The surface we set out to cover lay along an exposed β-strand of a DUF4369 domain-containing protein from Bacteroidota. That strand offered backbone hydrogen bonds, a run of hydrophobic side chains and a glutamate, with a tyrosine and several lysines nearby.

The target sequence was: MKKFAMLFCTALSVCCAYSQINFTGYLTDEKNDKLKDVTINVYDQNELISTEIVSKKFSYDLSVNTYYTLELVKDGFFTKRIAISTFGAKNSTEPFLFAVEMLMKQQGKDNLDTDFPSALIEYQKNKQCFSYNASYAKNIKKEQEEVLVNQNK

Our starting minibinder, 86 residues long, was: DNYTAELLITFYKLLYKVSSEDGKRPLTVIMNGGEGMTLKEAIERIEKKIEAVIEMIEEDPDAPESHLEVAKAALELIRELKRANQ

In silico complex, binder last:
Amino acid sequence: MKKFAMLFCTALSVCCAYSQINFTGYLTDEKNDKLKDVTINVYDQNELISTEIVSKKFSYDLSVNTYYTLELVKDGFFTKRIAISTFGAKNSTEPFLFAVEMLMKQQGKDNLDTDFPSALIEYQKNKQCFSYNASYAKNIKKEQEEVLVNQNK
Amino acid sequence: DNYTAELLITFYKLLYKVSSEDGKRPLTVIMNGGEGMTLKEAIERIEKKIEAVIEMIEEDPDAPESHLEVAKAALELIRELKRANQ
Repeated sequence: MKKFAMLFCTALSVCCAYSQINFTGYLTDEKNDKLKDVTINVYDQNELISTEIVSKKFSYDLSVNTYYTLELVKDGFFTKRIAISTFGAKNSTEPFLFAVEMLMKQQGKDNLDTDFPSALIEYQKNKQCFSYNASYAKNIKKEQEEVLVNQNK
Repeated sequence: DNYTAELLITFYKLLYKVSSEDGKRPLTVIMNGGEGMTLKEAIERIEKKIEAVIEMIEEDPDAPESHLEVAKAALELIRELKRANQ
């Protein structure tokens, strides 16, 4: 009876491993030059689950029905955070392909610092694709402008 | 910012329609927005970004063929939007 219970649990673990979606992204700066030595921190909700230094691209198998944050860090660049909600997504053998741009810091305006994700990506079941949340992107820009105004007062 | 997000949403809708027929997933483009960017400027920036990604895929020996197919389909669609905006 114990051996059958262990086999059943093992089989369930294998089945859960097929509930993943590959996210592959190609990394460029604003001038469309490929990036090297980008640190990517992957969070499952609030838990850091991976830290990796990559060049040119990243590729991650992310589980369905959870919330991830990708944190992209490179010296001389603004840190970029991308929130990815996989709720409602179906398992797929085809990866989602991303083109991700990082912005280089420039002299005179390098103090804009916020921990909020700059983009929210979510799955839309009726369209069967991932897309930007446009309301989120608009709200983040407004909040950043308000922080800058308050700091200058 | 808002122009870039609206263009990406329109772009995804067009890619989704094409991908549903071929079973391919659309390309997602995450770019920094520019204040005061016109729609024409946003389309041109997205076109250039996709062209750069295609070059990176072609140089990548580990890239699956599906990446190039998705990126080239996205390039055709953004160029169609570019023509419609002229």

The binder's third strand paired with target residues L97 to E101, while its first helix lay across target Y26 and the neighbouring loops. Every structure here was computed, and every effect on binding was a model's judgement of the interface rather than a measurement. Each round began from the running best, initially this starting design.

Here was the takeaway for L27W/K49Y: predicted binding deteriorated sharply. On the first helix, binder K49 had formed a salt bridge with target E101 and hydrogen bonds to target T28, N32 and the D29 backbone. Tyrosine bonded instead to the backbone of target A99 and V100, and the pose shifted. On the third strand, binder W27 kept target L97 but lost F98. Dismantling the lysine's network was a plausible cause, although the two mutations were not separated.

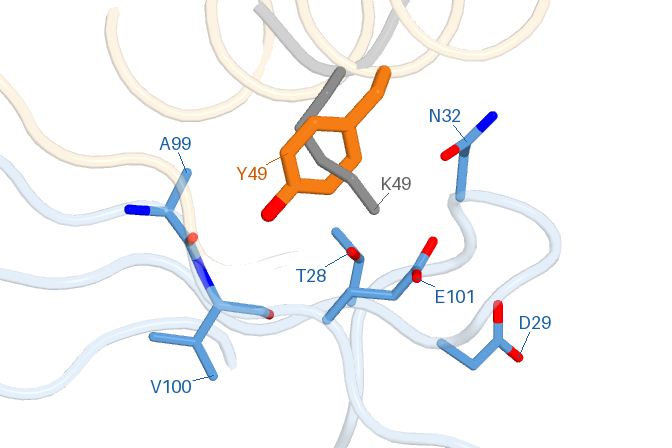
K49Y is shown with the old side chain gray, the new one orange, and target residues including T28, N32 and E101 blue. Throughout, dashed lines are the polar contacts of just the one model drawn; a bond that most other predictions lack is treated as absent in the text.

With K49T engineered into the starting design, the target was predicted to find it a looser partner. Threonine still hydrogen-bonded to target N32, but the links to target T28, D29 and E101 disappeared, and the binder moved. This site appeared to need lysine's reach and positive charge, which neither threonine nor tyrosine supplied.

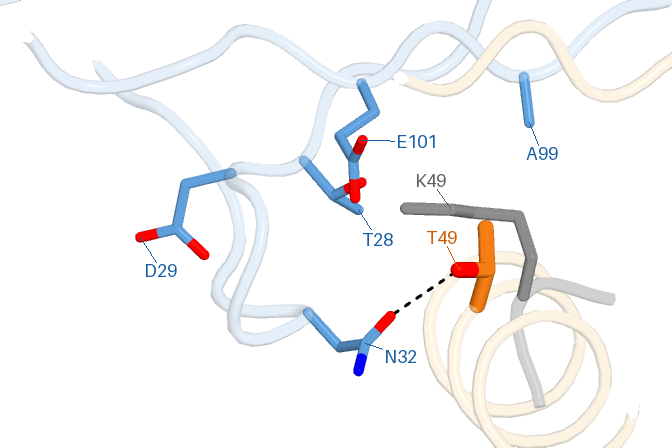
K49T is shown with target T28, D29, N32, A99 and E101.

R45K was flagged as probably indistinguishable from the running best in predicted binding, and was not kept. The arginine, also on the first helix, had made its own salt bridge with target E101, whereas lysine found no lasting partner. That bridge seemed dispensable, perhaps because binder K49 already paired with the same glutamate.

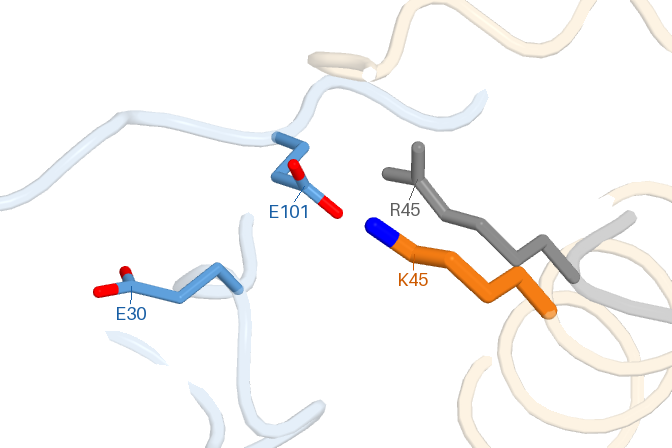
R45K is shown with target E30 and E101.

Once H67V was made, the binder was expected to grip the target more tightly than the running best did. On the second helix, histidine had touched target T24, P95 and L97 and hydrogen-bonded to Y26. Valine kept only L97. A compact hydrophobic group may have suited that leucine better than a polar ring, which is costly to bury. H67V was carried forward.

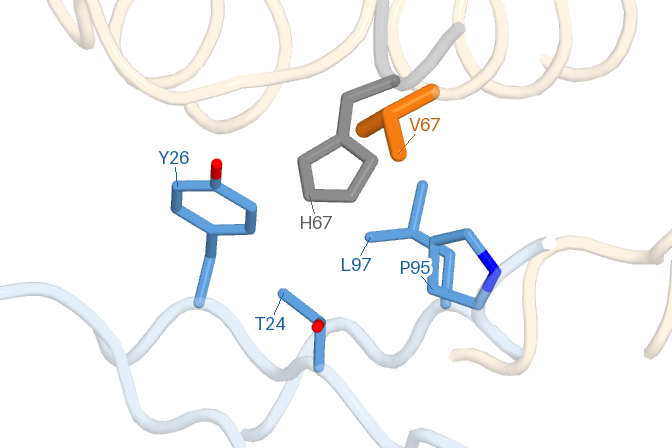
H67V is shown with target T24, Y26, P95 and L97.

The takeaway for E59D was that modelled binding held steady. Shortening this first-helix side chain preserved its charge but removed its salt bridge with target K34. Exposed ion pairs often contribute little because water competes for them, and that may have applied here. The running best kept its glutamate.

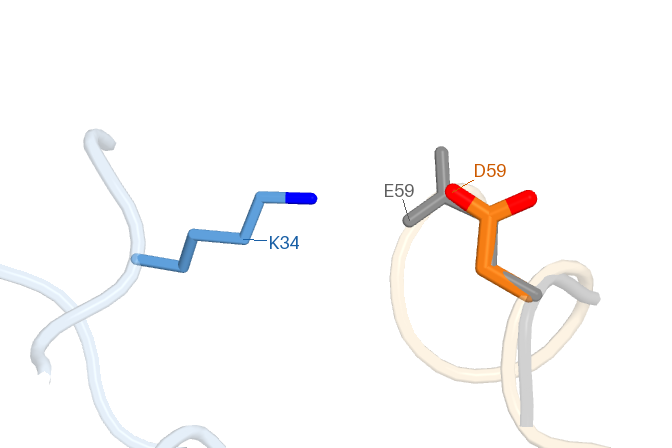
E59D is shown with target K34.

With I57V/V70I built in, the target was expected to find the binder a looser partner. Binder position 57, on the first helix, still rested against target Y26, and position 70, on the second, still met target L97. The unchanged partners left the decline unexplained, and neither mutation could be blamed alone. Both were dropped.

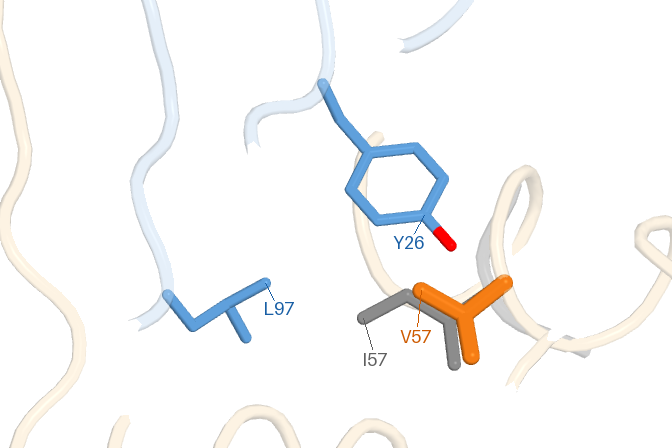
I57V is shown with target Y26 and L97.

The prediction flagged R25F as probably looser than the running best. In that design, this third-strand arginine hydrogen-bonded to target S92 and leaned on F96. Phenylalanine touched target S92, F96, C129 and F130 but could not make the hydrogen bond. Broader contact apparently failed to make up for losing a flexible, polar side chain, so arginine stayed.

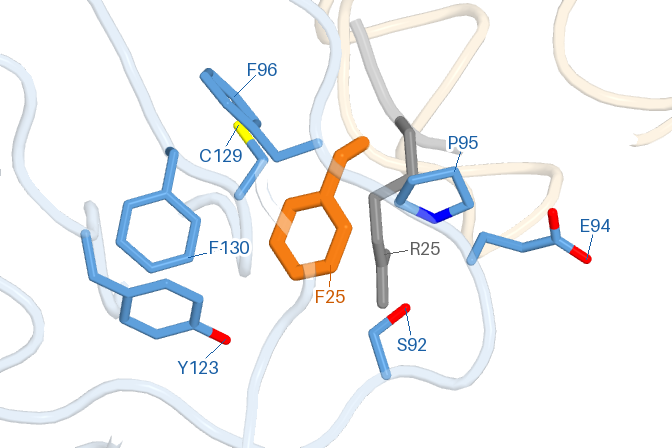
R25F is shown with target residues including S92, F96, C129 and F130.

Once K13R/P26S was made, the modelled grip was tighter than that of the running best. On the third strand, binder P26 had rested against target F96 and C129. Serine instead made a backbone-to-backbone hydrogen bond with target L97 and also bonded to the F130 backbone. Proline lacks an amide hydrogen, so replacing it plausibly extended the strand pairing. Meanwhile, binder position 13, on the second strand, lost its contact with target S118, and binder R25 let go of target S92 and F96. Neither mutation was tested alone, and both joined H67V in the running best.

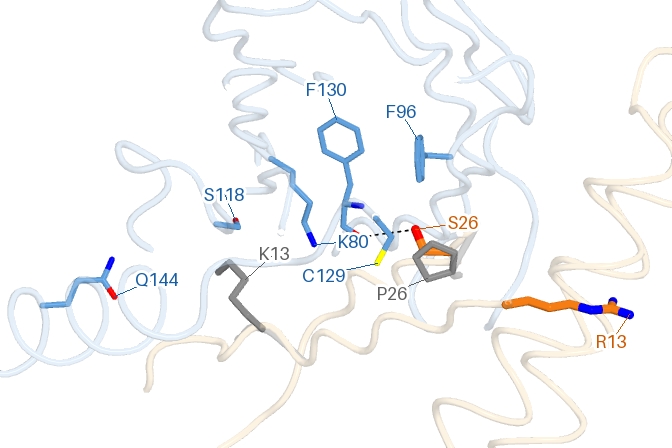
P26S and K13R are shown with target residues including F96, S118, C129 and F130.

For D22Q, the takeaway was a large drop in predicted binding. Neither aspartate nor glutamine made a persistent target contact from this binder loop, yet the pose shifted. Direct contacts offered no explanation, though the aspartate may have helped shape the loop leading into the third strand. It was retained.

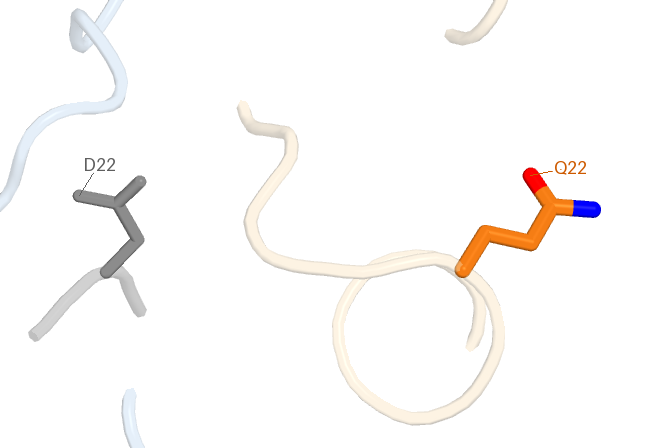
D22Q is shown with the old binder laid onto the new pose and no target residue near enough to draw.

With V29A engineered in, the target was predicted to find the binder a far looser partner. Binder V29 had sat against target A99 in the middle of the paired strand. With alanine, the binder could not be placed reliably, so there were no new contacts to interpret. Valine's branched side chain favors β-structure, and trimming it may have cost both packing and strand stability. The mutation was discarded.

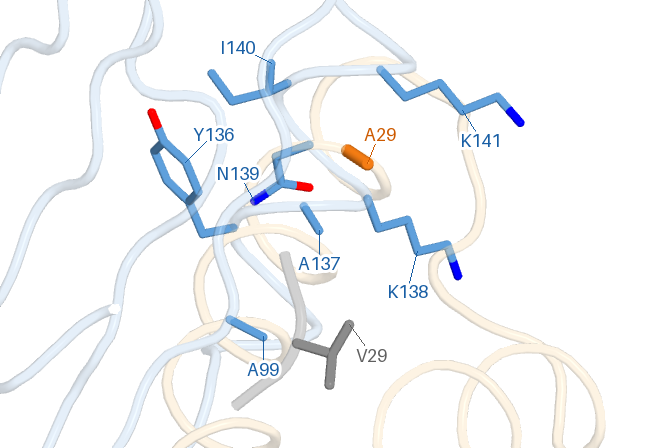
V29A is laid onto the earlier design's pose, with target A99 and Y136 through K141.

I57F was flagged in the prediction as probably much looser than the running best. Phenylalanine still met target Y26, as isoleucine had, but the binder shifted. Binder S26 lost its backbone bond to target L97, binder L27 left target F98, and binder V53 left target Y26. The ring was probably too bulky for this spot, and isoleucine stayed.

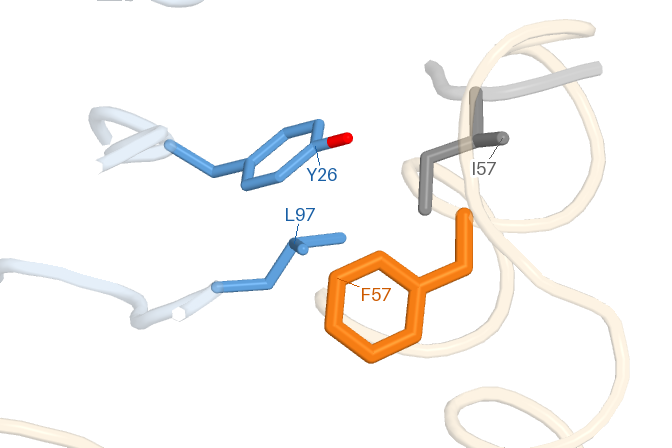
I57F is shown with target Y26 and L97.

Once L27M was made, the binder was predicted to hold the target more tightly than the running best did. Leucine had touched target L97 and F98 from the third strand, while methionine touched only L97. Elsewhere, binder E6 gained a salt bridge with target K127, binder L8 met target K138, and binder Y12 met target I140. The flexible methionine may have let the binder settle into these distant contacts. L27M was carried forward.

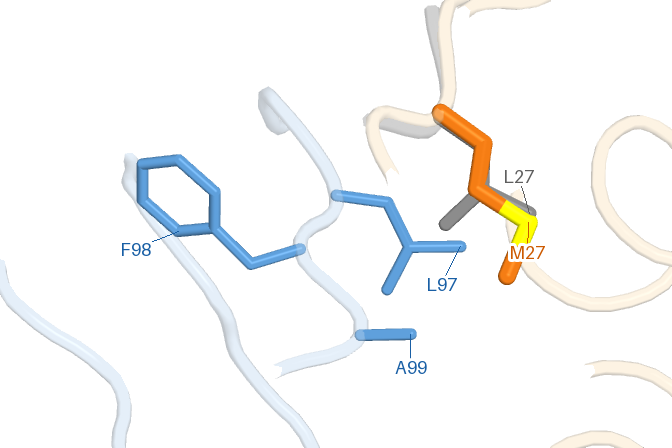
L27M is shown with target L97, F98 and A99.

Here was the takeaway for M56Q/E76K: computed binding deteriorated. On the first helix, binder M56 had spread across target Y26, T28, K34 and K56. Glutamine kept Y26 and K34 and added a hydrogen bond to the backbone of target L27. Binder position 76, on the second helix, had no stable target contact either way. Reduced packing might have been responsible, but so might the charge reversal, and the pair was dropped.

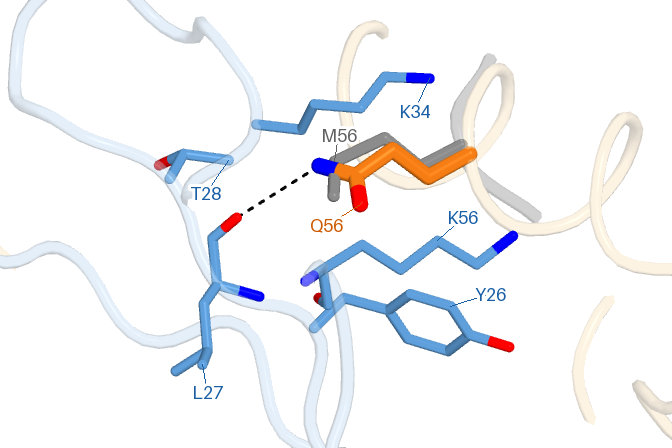
M56Q is shown with target Y26, L27, T28, K34 and K56.

With I9M introduced, the target was expected to find the binder an essentially unchanged partner. This first-strand isoleucine had only grazed target Q144, and methionine made no consistent contact. Binder L8 and Y12 also lost target K138 and I140, while binder V67 gained target P95, suggesting that those outlying contacts were not decisive. The running best stood.

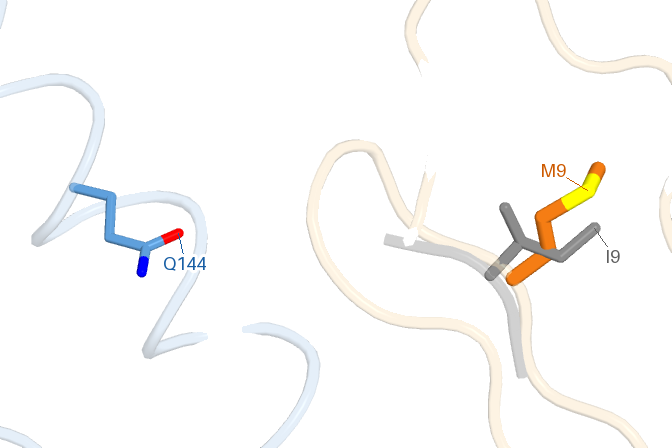
I9M is shown with target Q144.

K48Y/D60N was flagged as probably far looser than the running best in modelled binding. On the first helix, binder K48 had merely brushed target N32. In the following loop, binder D60 had hydrogen-bonded to target Y26 and formed a salt bridge with target K57. The variant yielded no trustworthy arrangement of the complex. Neutralizing the aspartate was a reasonable suspect, although the new tyrosine could not be cleared, and neither was kept.

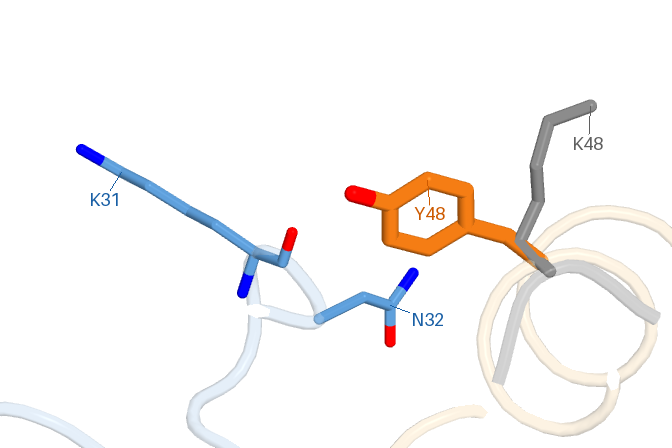
K48Y is laid onto the earlier design's pose, with target K31 and N32.

Once L7N was made, the binder was expected to grip about as tightly as the running best did. On the first strand, leucine had lain against target V147 and paired with its backbone. The asparagine variant made a backbone hydrogen bond to target Y132 instead. One attachment may have offset the other, and the mutation was not adopted.

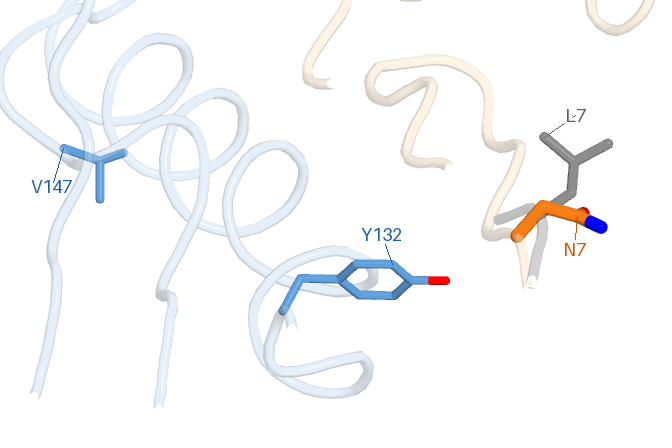
L7N is shown with target Y132 and V147.

The best design overall therefore carried K13R/P26S/L27M/H67V. It was predicted to bind far better than the start, with a confidently modelled interface.

Its sequence was: DNYTAELLITFYRLLYKVSSEDGKRSMTVIMNGGEGMTLKEAIERIEKKIEAVIEMIEEDPDAPESVLEVAKAALELIRELKRANQ

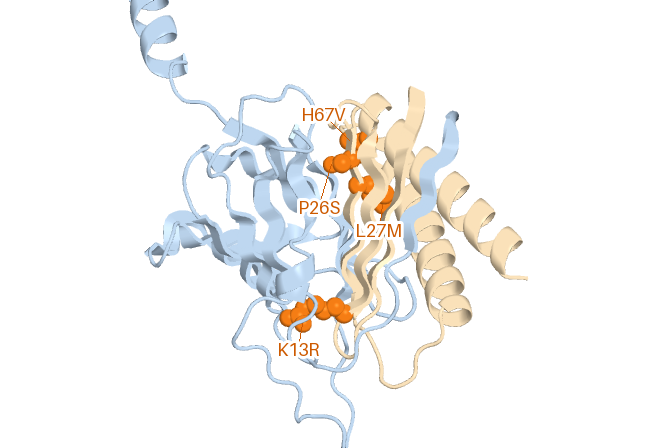
The whole final complex is shown with the target pale blue, the binder pale orange, and side chains that differ from the start as orange spheres.

So what did this target want from a binder? The predictions favored a strand paired with target L97, A99 and E101 through the backbones of binder S26, T28 and I30. Along that strand they preferred valine at 29, flexible methionine at 27, and arginine over phenylalanine at 25. Serine in place of proline at 26 was favored together with binder R13, which in the final design reached the backbone of target P117 and S118.

Beside the strand, the predictions favored a long, positive lysine at binder 49 facing target E101, a compact valine at 67 against target L97, and isoleucine at 57 against target Y26. Methionine at binder 56 and aspartate at 60 also looked worth keeping, though that evidence came from paired mutations. Binder positions 7, 9, 45 and 59 tolerated the substitutions tried.

The changes to avoid, as modelled, were shrinking binder V29, putting an aromatic ring at 57, removing the charge at 49, and swapping binder D22 for glutamine, even though that aspartate had no steady hold on the target.